Designing a minibinder against an OmpA-like domain

The target is an OmpA-like domain-containing protein from Betaproteobacteria.

Target sequence: MALAIQFEPNSSRVRPVSGPVLGTLVAAMQSPELKTSRFIIEGHADGRGAADRNLRLSQERADEVRLYLVALGVHPSRLRAVGKGASEPVRPGDPAAAENRRVRVVTVE

Starting binder sequence: MKPLPSEMRLTGESLPVRVELDPNTGLNMFLFISKNEDGKYEIKAVVQAVLGKDEWDAKLKKKSYTVTADTLEEAMEKVEERMRDAVEEVIQ

Folding the sequences together gives this model.
Amino acid sequence: MALAIQFEPNSSRVRPVSGPVLGTLVAAMQSPELKTSRFIIEGHADGRGAADRNLRLSQERADEVRLYLVALGVHPSRLRAVGKGASEPVRPGDPAAAENRRVRVVTVE
Amino acid sequence: MKPLPSEMRLTGESLPVRVELDPNTGLNMFLFISKNEDGKYEIKAVVQAVLGKDEWDAKLKKKSYTVTADTLEEAMEKVEERMRDAVEEVIQ
Repeated sequence: MALAIQFEPNSSRVRPVSGPVLGTLVAAMQSPELKTSRFIIEGHADGRGAADRNLRLSQERADEVRLYLVALGVHPSRLRAVGKGASEPVRPGDPAAAENRRVRVVTVE
Repeated sequence: MKPLPSEMRLTGESLPVRVELDPNTGLNMFLFISKNEDGKYEIKAVVQAVLGKDEWDAKLKKKSYTVTADTLEEAMEKVEERMRDAVEEVIQ
């Protein structure tokens, strides 16, 4: 599931407008349906810049989101953070699109 | 101790403010800032460290506390006053 967690270009800092999305995600992760599940937090970058920088940035984004989820009550052993760089764009025809700067949550059962 | 960022936003209902206390040990403080029913600022501070090289085996050390004050500046001063003790509990 891809989440609308917003980042400025060239930044790993989560914007405050993303708080409700994170809160909704925490509620889901703590629900009876998902309370025993683990999750991979995938960071994604837009297509601007070098590939190695995009990988580092996307990893930092995933790490940042993981830390916020922990602060909101999800145990860190349920969360793995992985950067994908710009390798999986949502809009491949527009690699600079803001939608490519995102976090995806993958459930691991 | 890092100075308080000048651009810190009030995010008490949506996103806590993250303050990185020590990047080498993964020590962070999260501030949940709101106003209570009396119109006073209320800050819940969560000091936490996520430990372990393997994320699936991670351990959590955490200490939280709440302060209340008439102004945001006064509330932040109270956060700082209690921060050392909370940090010491987390890094023990």

All structures and effects on binding described here are computed predictions, not measurements.

1. What are the binder substitutions Phe30→Leu + Leu60→Ile predicted to do to binding? Result: They impair it, so the starting sequence remains the working design. Phe30, on the binder's second strand, lies against target helix residues Leu67, Tyr68 and Ala71, and leucine no longer reaches Leu67. Ile60, on the fourth strand, keeps the contacts with target Val70 and Pro76. The missing ring is the likelier cause, though the two changes are not separated.

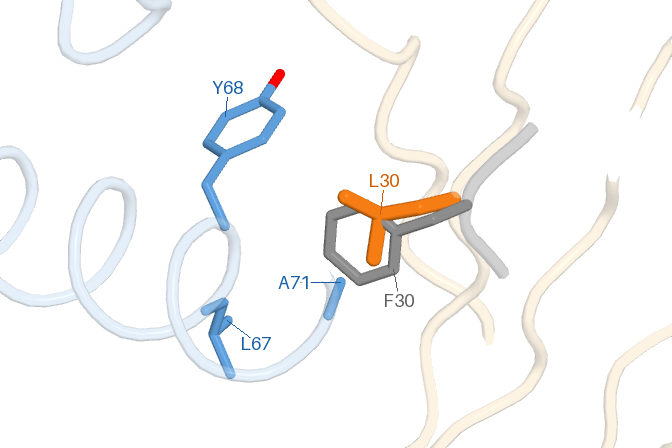
Phe30→Leu, with the old side chain gray, the new one orange, and target Leu67, Tyr68 and Ala71 blue. Here and below, any dashes link polar atoms that lie close in one sampled model; the discussion ignores those that don't recur across predictions.

2. Does Leu60→Met help, hurt or make no difference to predicted binding? Result: It hurts. Methionine keeps target Pro76 but loses Val70, and binder Gln48 lets go of target Val70 and the Leu67 backbone. Branched leucine may fill this nonpolar patch better than a flexible, unbranched chain.

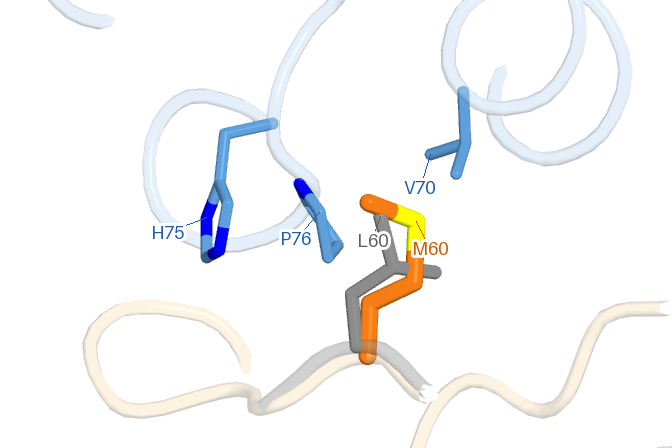
Leu60→Met beside target Val70, His75 and Pro76.

3. Would the mutant Glu7→His + Val50→Ile + Glu55→Pro + Ala58→Ser be expected to lose grip? Result: No, its predicted grip tightens, and it becomes the working design. On the third strand, the larger Ile50 reaches target Val70 as well as Pro76. In the following loop, Ser58 adds hydrogen bonds to target Arg66 and the backbone of Pro76 and Ser77. Pro55 still touches target Arg80, giving up a salt bridge to it and a hydrogen bond to Ala81, but removing a negative charge near target Asp63. Neither residue at binder position 7 makes a lasting contact. Fuller packing, new hydrogen bonds and less repulsion could all contribute.

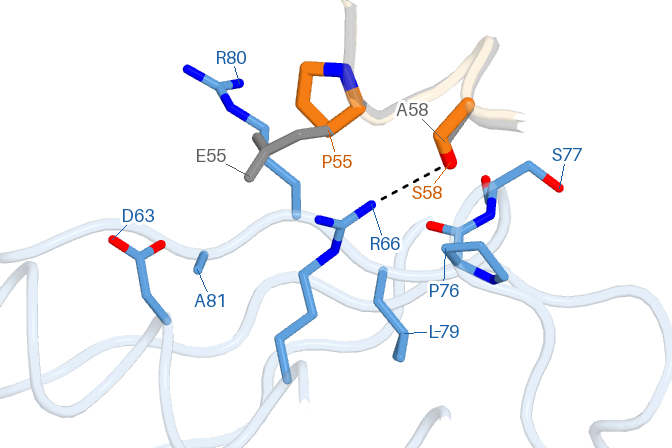
Glu55→Pro + Ala58→Ser among target Asp63, Arg66, Pro76, Ser77 and Arg80.

4. Where does Leu15→Ala + Ile50→Thr stand relative to the working design? Result: Far behind in predicted binding. Loop residue Ala15 gains a backbone hydrogen bond with target Pro16 but loses Val14 and Gly19. Thr50 loses target Val70, and binder Ser58 loses its bonds to the target backbone. Both substitutions remove nonpolar surface, which probably explains the drop.

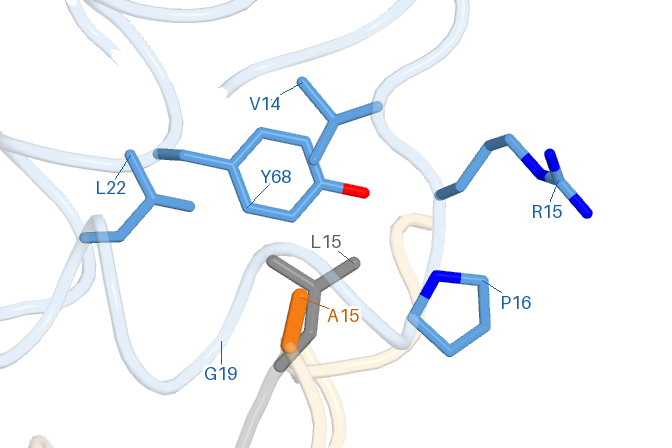
Leu15→Ala near target Val14, Pro16, Gly19 and Tyr68.

5. What is the verdict on Pro3→Gly: tighter, looser or the same? Result: Predicted binding is about the same, and Pro3 stays. Neither residue engages the target from this loop near the binder's N-terminus.

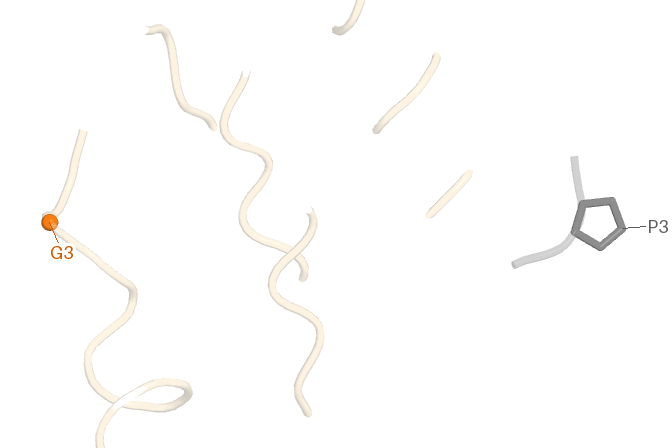
Pro3→Gly, with the old binder laid onto the new pose and no target residue close enough to draw.

6. Does Gln48→Asp bind more tightly or more loosely than the working design? Result: Neither; it is predicted to bind about as well and is not kept. Gln48, on the third strand, rests against target Ala71, whereas the shorter aspartate only grazes Val70 and Ala71. The glutamine contact seems to be worth little here.

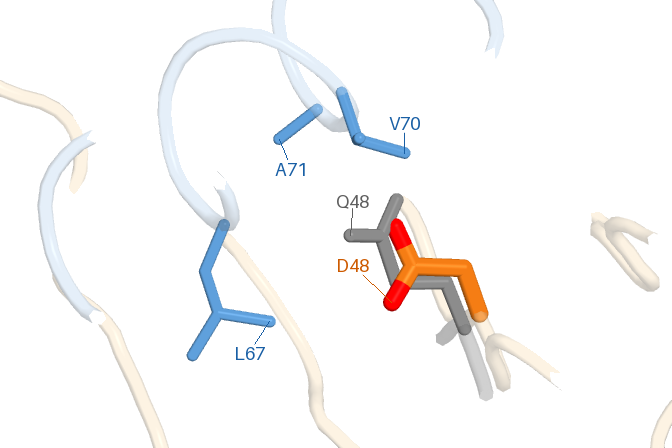
Gln48→Asp facing target Leu67, Val70 and Ala71.

7. What does Leu15→Met + Phe30→Asn do to binding? Result: It impairs predicted binding. Met15 retains only target Pro16 and Asn30 only target Ala71, so both lose Tyr68. The binder shifts, bringing its Arg18 and Phe32 to target Tyr68 and its Val46 to target Ala71, but this apparently cannot replace the lost packing.

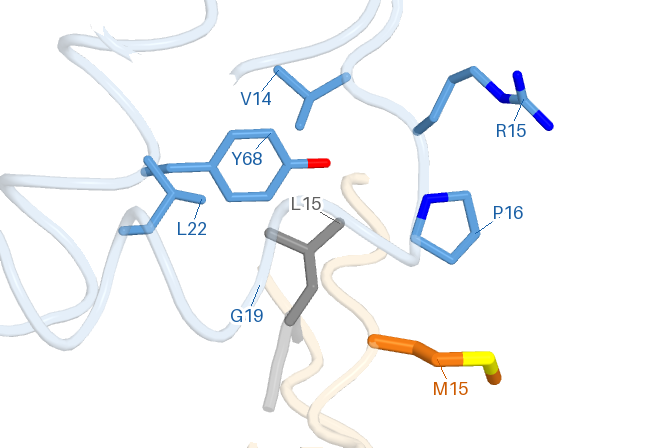
Leu15→Met near target Val14, Pro16, Gly19 and Tyr68.

8. How does Gly26→Thr rate: helpful, harmful or neutral? Result: It helps predicted binding and joins the working design. Glycine made no lasting contact, and Thr26, on the second strand, merely brushes target Leu67. The binder settles differently, however: its His7 now meets target Val14 and Tyr68 and hydrogen-bonds to the Val14 backbone, while its Leu15 leaves target Val14, Pro16 and Tyr68. The benefit may therefore be largely indirect.

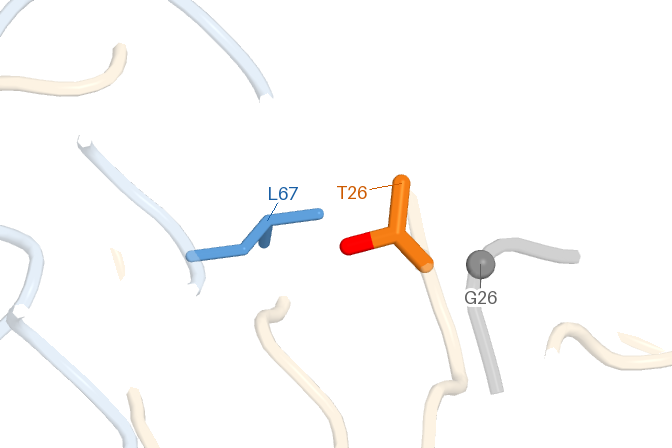
Gly26→Thr beside target Leu67.

9. If the Pro55→Arg mutant were made, would it lose grip? Result: Yes, its modelled grip loosens. Proline's contact with target Arg80 gives way to glancing ones with Arg66, Pro76 and Ser77, and binder Ser58 loses its bonds to the target backbone. Binder Asp54 gains a bond to the target Ala81 backbone but approaches the like-charged Asp63. A positive side chain may sit poorly among the target's arginines, and proline's rigidity may help shape the loop.

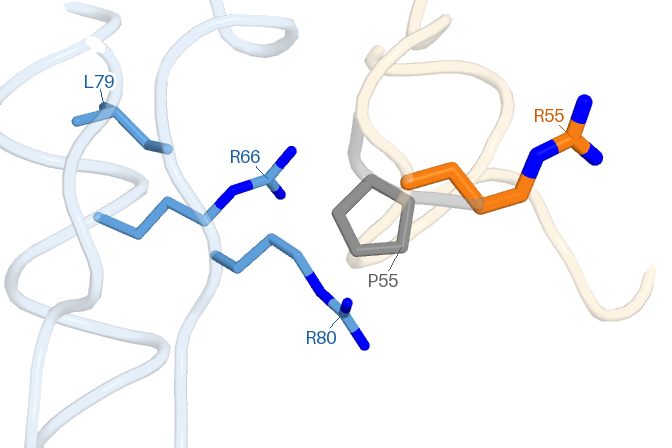
Pro55→Arg near target Arg66, Leu79 and Arg80.

10. Where does Leu60→Met stand when made in the present working design? Result: Behind it in predicted binding. Leucine touches target Val70, His75 and Pro76, while methionine holds only Pro76. Binder Thr26 closes on target Leu67, but binder His7 loses target Val14 and Tyr68. A repeated loss in a new background strengthens the case that leucine's shape matters.

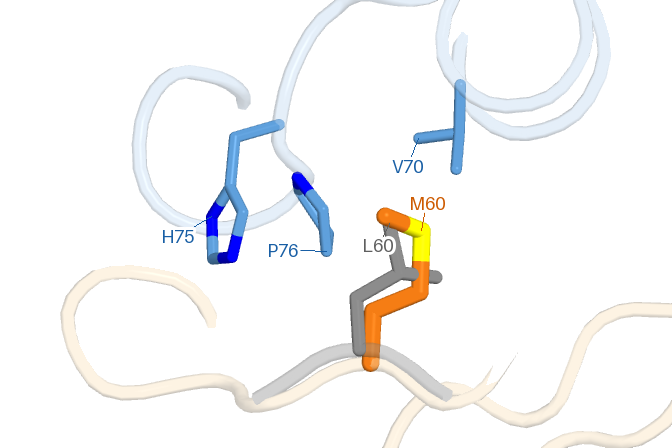
Leu60→Met with target Val70, His75 and Pro76.

11. Is the verdict on His7→Thr + Ser58→Phe tighter, looser or the same? Result: Far looser, by prediction. The mutant cannot be placed reliably, so its contacts are unknown. Both original residues hydrogen-bond to the target backbone. Threonine may fall short of target Val14 and Tyr68, and phenylalanine may crowd target Pro76.

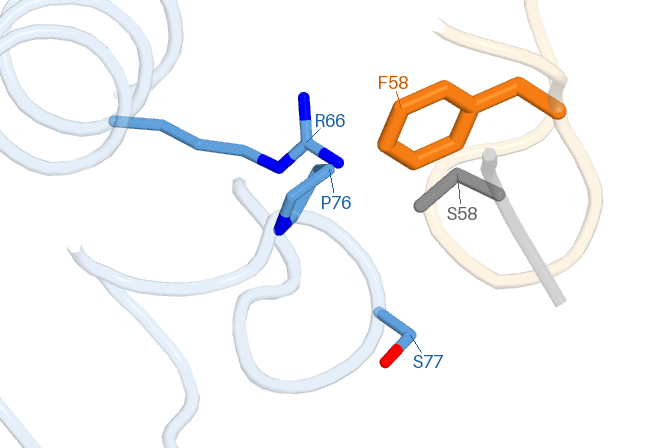
Ser58→Phe beside target Arg66, Pro76 and Ser77.

12. Does Asn28→Ser + Gln48→Asp bind more tightly or more loosely than the working design? Result: More tightly, as computed, and both substitutions are carried forward. Ser28, on the second strand, touches target Leu67 as asparagine did. Asp48 keeps target Val70 but loses the packing against Ala71 and the hydrogen bonds to the Leu67 and Ala71 backbone, and binder Lys62 also leaves target Ala71. These contacts do not explain the gain. Asp48 was neutral in mutant 6, but the pose has since changed, so Ser28 cannot take sole credit.

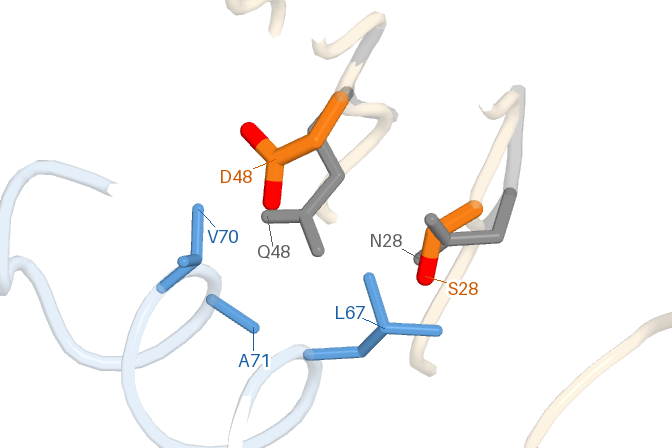
Asn28→Ser + Gln48→Asp facing target Leu67, Val70 and Ala71.

13. What effect does Pro3→Asp + Arg9→Lys + Phe32→His + Ser58→Asp have? Result: It severely impairs predicted binding. On the first strand, Lys9 loses arginine's salt bridge to target Glu64 despite keeping the charge. On the second, His32 loses target Tyr68, Ala71 and Leu72. Asp58 trades bonds to the target backbone for a salt bridge with Arg66, and binder position 3 stays out of contact. The pose shifts, and binder Phe30 leaves target Leu67. The new salt bridge apparently cannot offset so much loss along the helix.

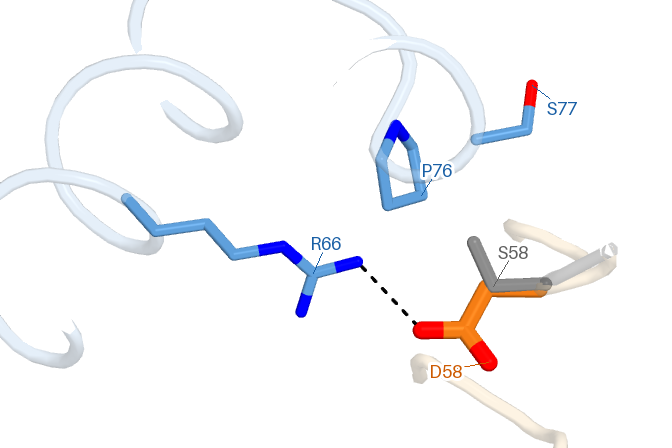
Ser58→Asp beside target Arg66, Pro76 and Ser77.

14. Does Arg9→His + Phe30→Trp + Asp48→Glu + Ile50→Leu help, hurt or make no difference? Result: It hurts predicted binding greatly, and no dependable arrangement emerges. Histidine is unlikely to preserve the salt bridge to target Glu64, and the other substitutions enlarge or reshape side chains fitted against target Leu67, Tyr68, Val70, Ala71 and Pro76. Any of them could be responsible.

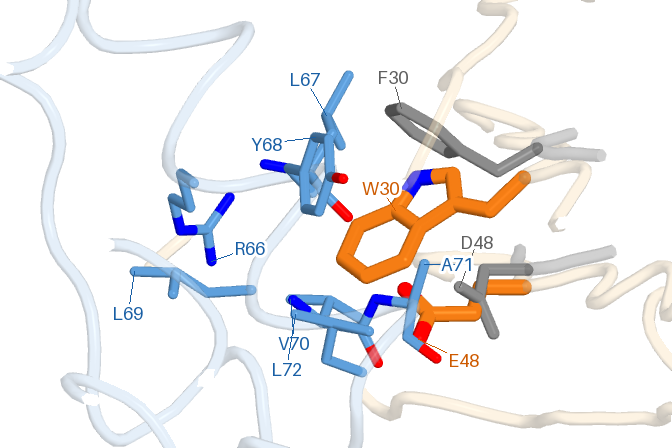
Phe30→Trp + Asp48→Glu, laid onto the earlier design's pose, near target Leu67, Tyr68, Val70 and Ala71.

15. Would the Trp56→Asn mutant lose grip? Result: Yes, its predicted grip loosens drastically, and its position on the target becomes uncertain. From the binder's loop, Trp56 spans target Arg38, Ile40, Arg78, Leu79 and Arg80, on and beside the target's strands. A broad indole ring can cover isoleucine and the nonpolar stems of arginines, which small, polar asparagine presumably cannot.

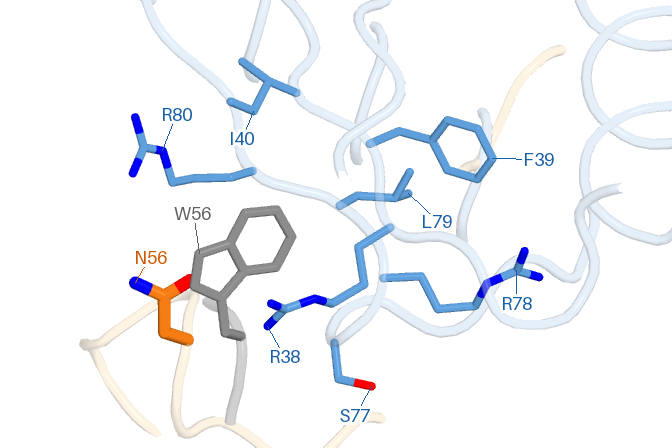
Trp56→Asn, laid onto the earlier design's pose, among target Arg38, Ile40, Arg78, Leu79 and Arg80.

16. Where does Phe32→Leu + Ser58→Lys stand against the working design? Result: Far behind in predicted binding, with no trustworthy placement. The mutant removes a ring from target Tyr68, Ala71 and Leu72, and replaces a small hydrogen-bonding residue with a long positive one near target Arg66. Either change could be costly.

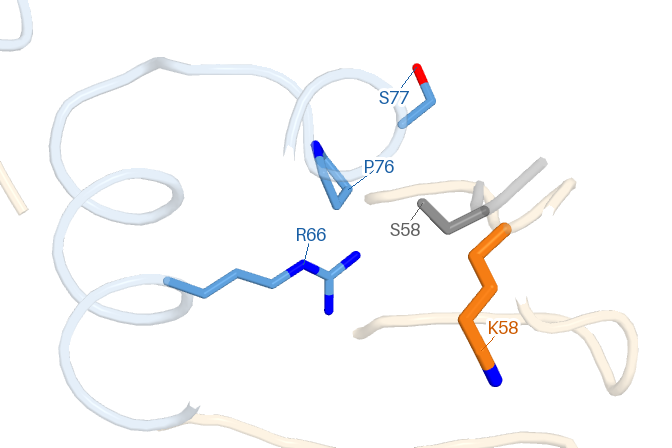
Ser58→Lys, laid onto the earlier design's pose, beside target Arg66, Pro76 and Ser77.

17. Does Leu4→Phe + Phe30→Tyr give tighter, looser or the same binding? Result: About the same, as predicted, so neither is adopted. Tyr30 preserves the ring's contacts with target Leu67, Tyr68 and Ala71 and adds hydrogen bonds to Glu64, while Phe4 loses leucine's contact with target Pro20. The effects may cancel, or both may be small.

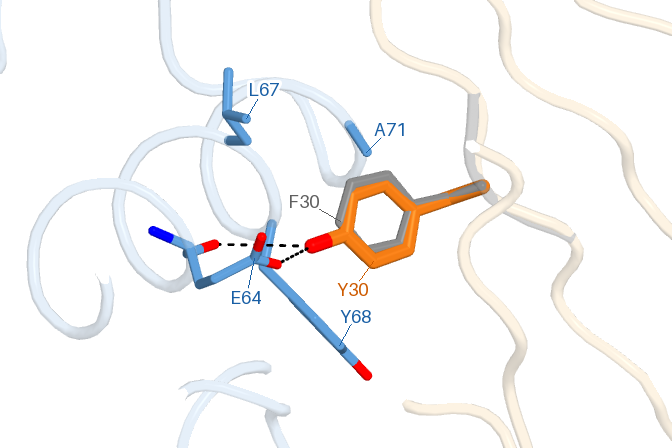
Phe30→Tyr facing target Glu64, Leu67, Tyr68 and Ala71.

18. Does Met8→Leu + Phe30→Ser + Ser58→Thr + Leu60→Tyr bind more tightly or more loosely? Result: Far more loosely, according to the prediction, which leaves the complex unresolved. Met8 had no lasting target contact, so suspicion falls on removing the Phe30 ring from the target helix and adding bulk around target Pro76.

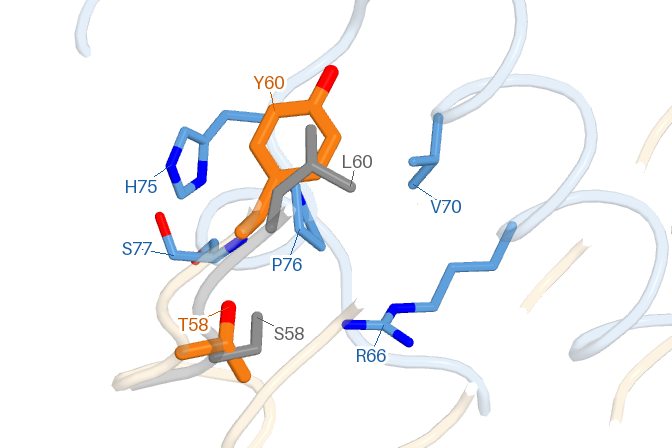
Ser58→Thr + Leu60→Tyr, laid onto the earlier design's pose, near target Arg66, Val70, His75, Pro76 and Ser77.

The best design overall is mutant 12, which carries Glu7→His + Gly26→Thr + Asn28→Ser + Gln48→Asp + Val50→Ile + Glu55→Pro + Ala58→Ser. Its predicted binding is far better than the starting binder's, and its interface is modelled with confidence.

Final binder sequence: MKPLPSHMRLTGESLPVRVELDPNTTLSMFLFISKNEDGKYEIKAVVDAILGKDPWDSKLKKKSYTVTADTLEEAMEKVEERMRDAVEEVIQ

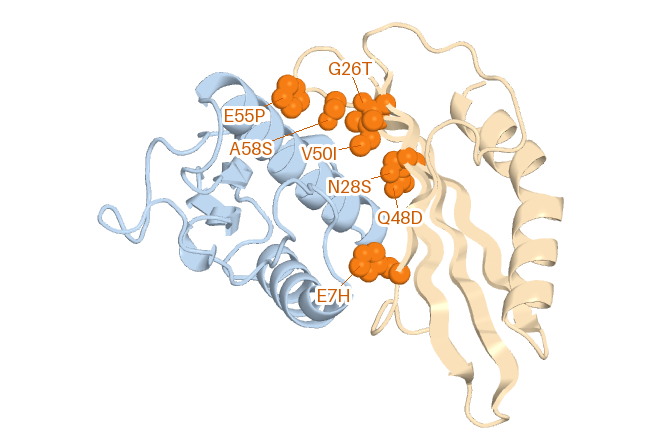
The whole final complex, with the target pale blue, the binder pale orange and side chains that differ from the start as orange spheres.

The predictions favor a binder that lays nonpolar strand residues across the target's Leu67 to Pro76 surface and puts Trp56 against target Ile40 and the surrounding arginines. Single substitutions support tryptophan over asparagine at binder position 56, leucine over methionine at 60, proline over arginine at 55 and threonine over glycine at 26.

Combined substitutions suggest, less firmly, phenylalanine or tyrosine at binder position 30, phenylalanine at 32, isoleucine at 50, and a small serine at 58 to bond with the target backbone. They also point to His7 against target Val14 and Tyr68, Arg9 paired with target Glu64, and Ser28 together with Asp48 on the binder. The predictions argue against swapping the aromatic contacts for small or polar residues, placing bulk or charge at position 58, and assuming that an extra hydrogen bond or salt bridge will pay for lost packing.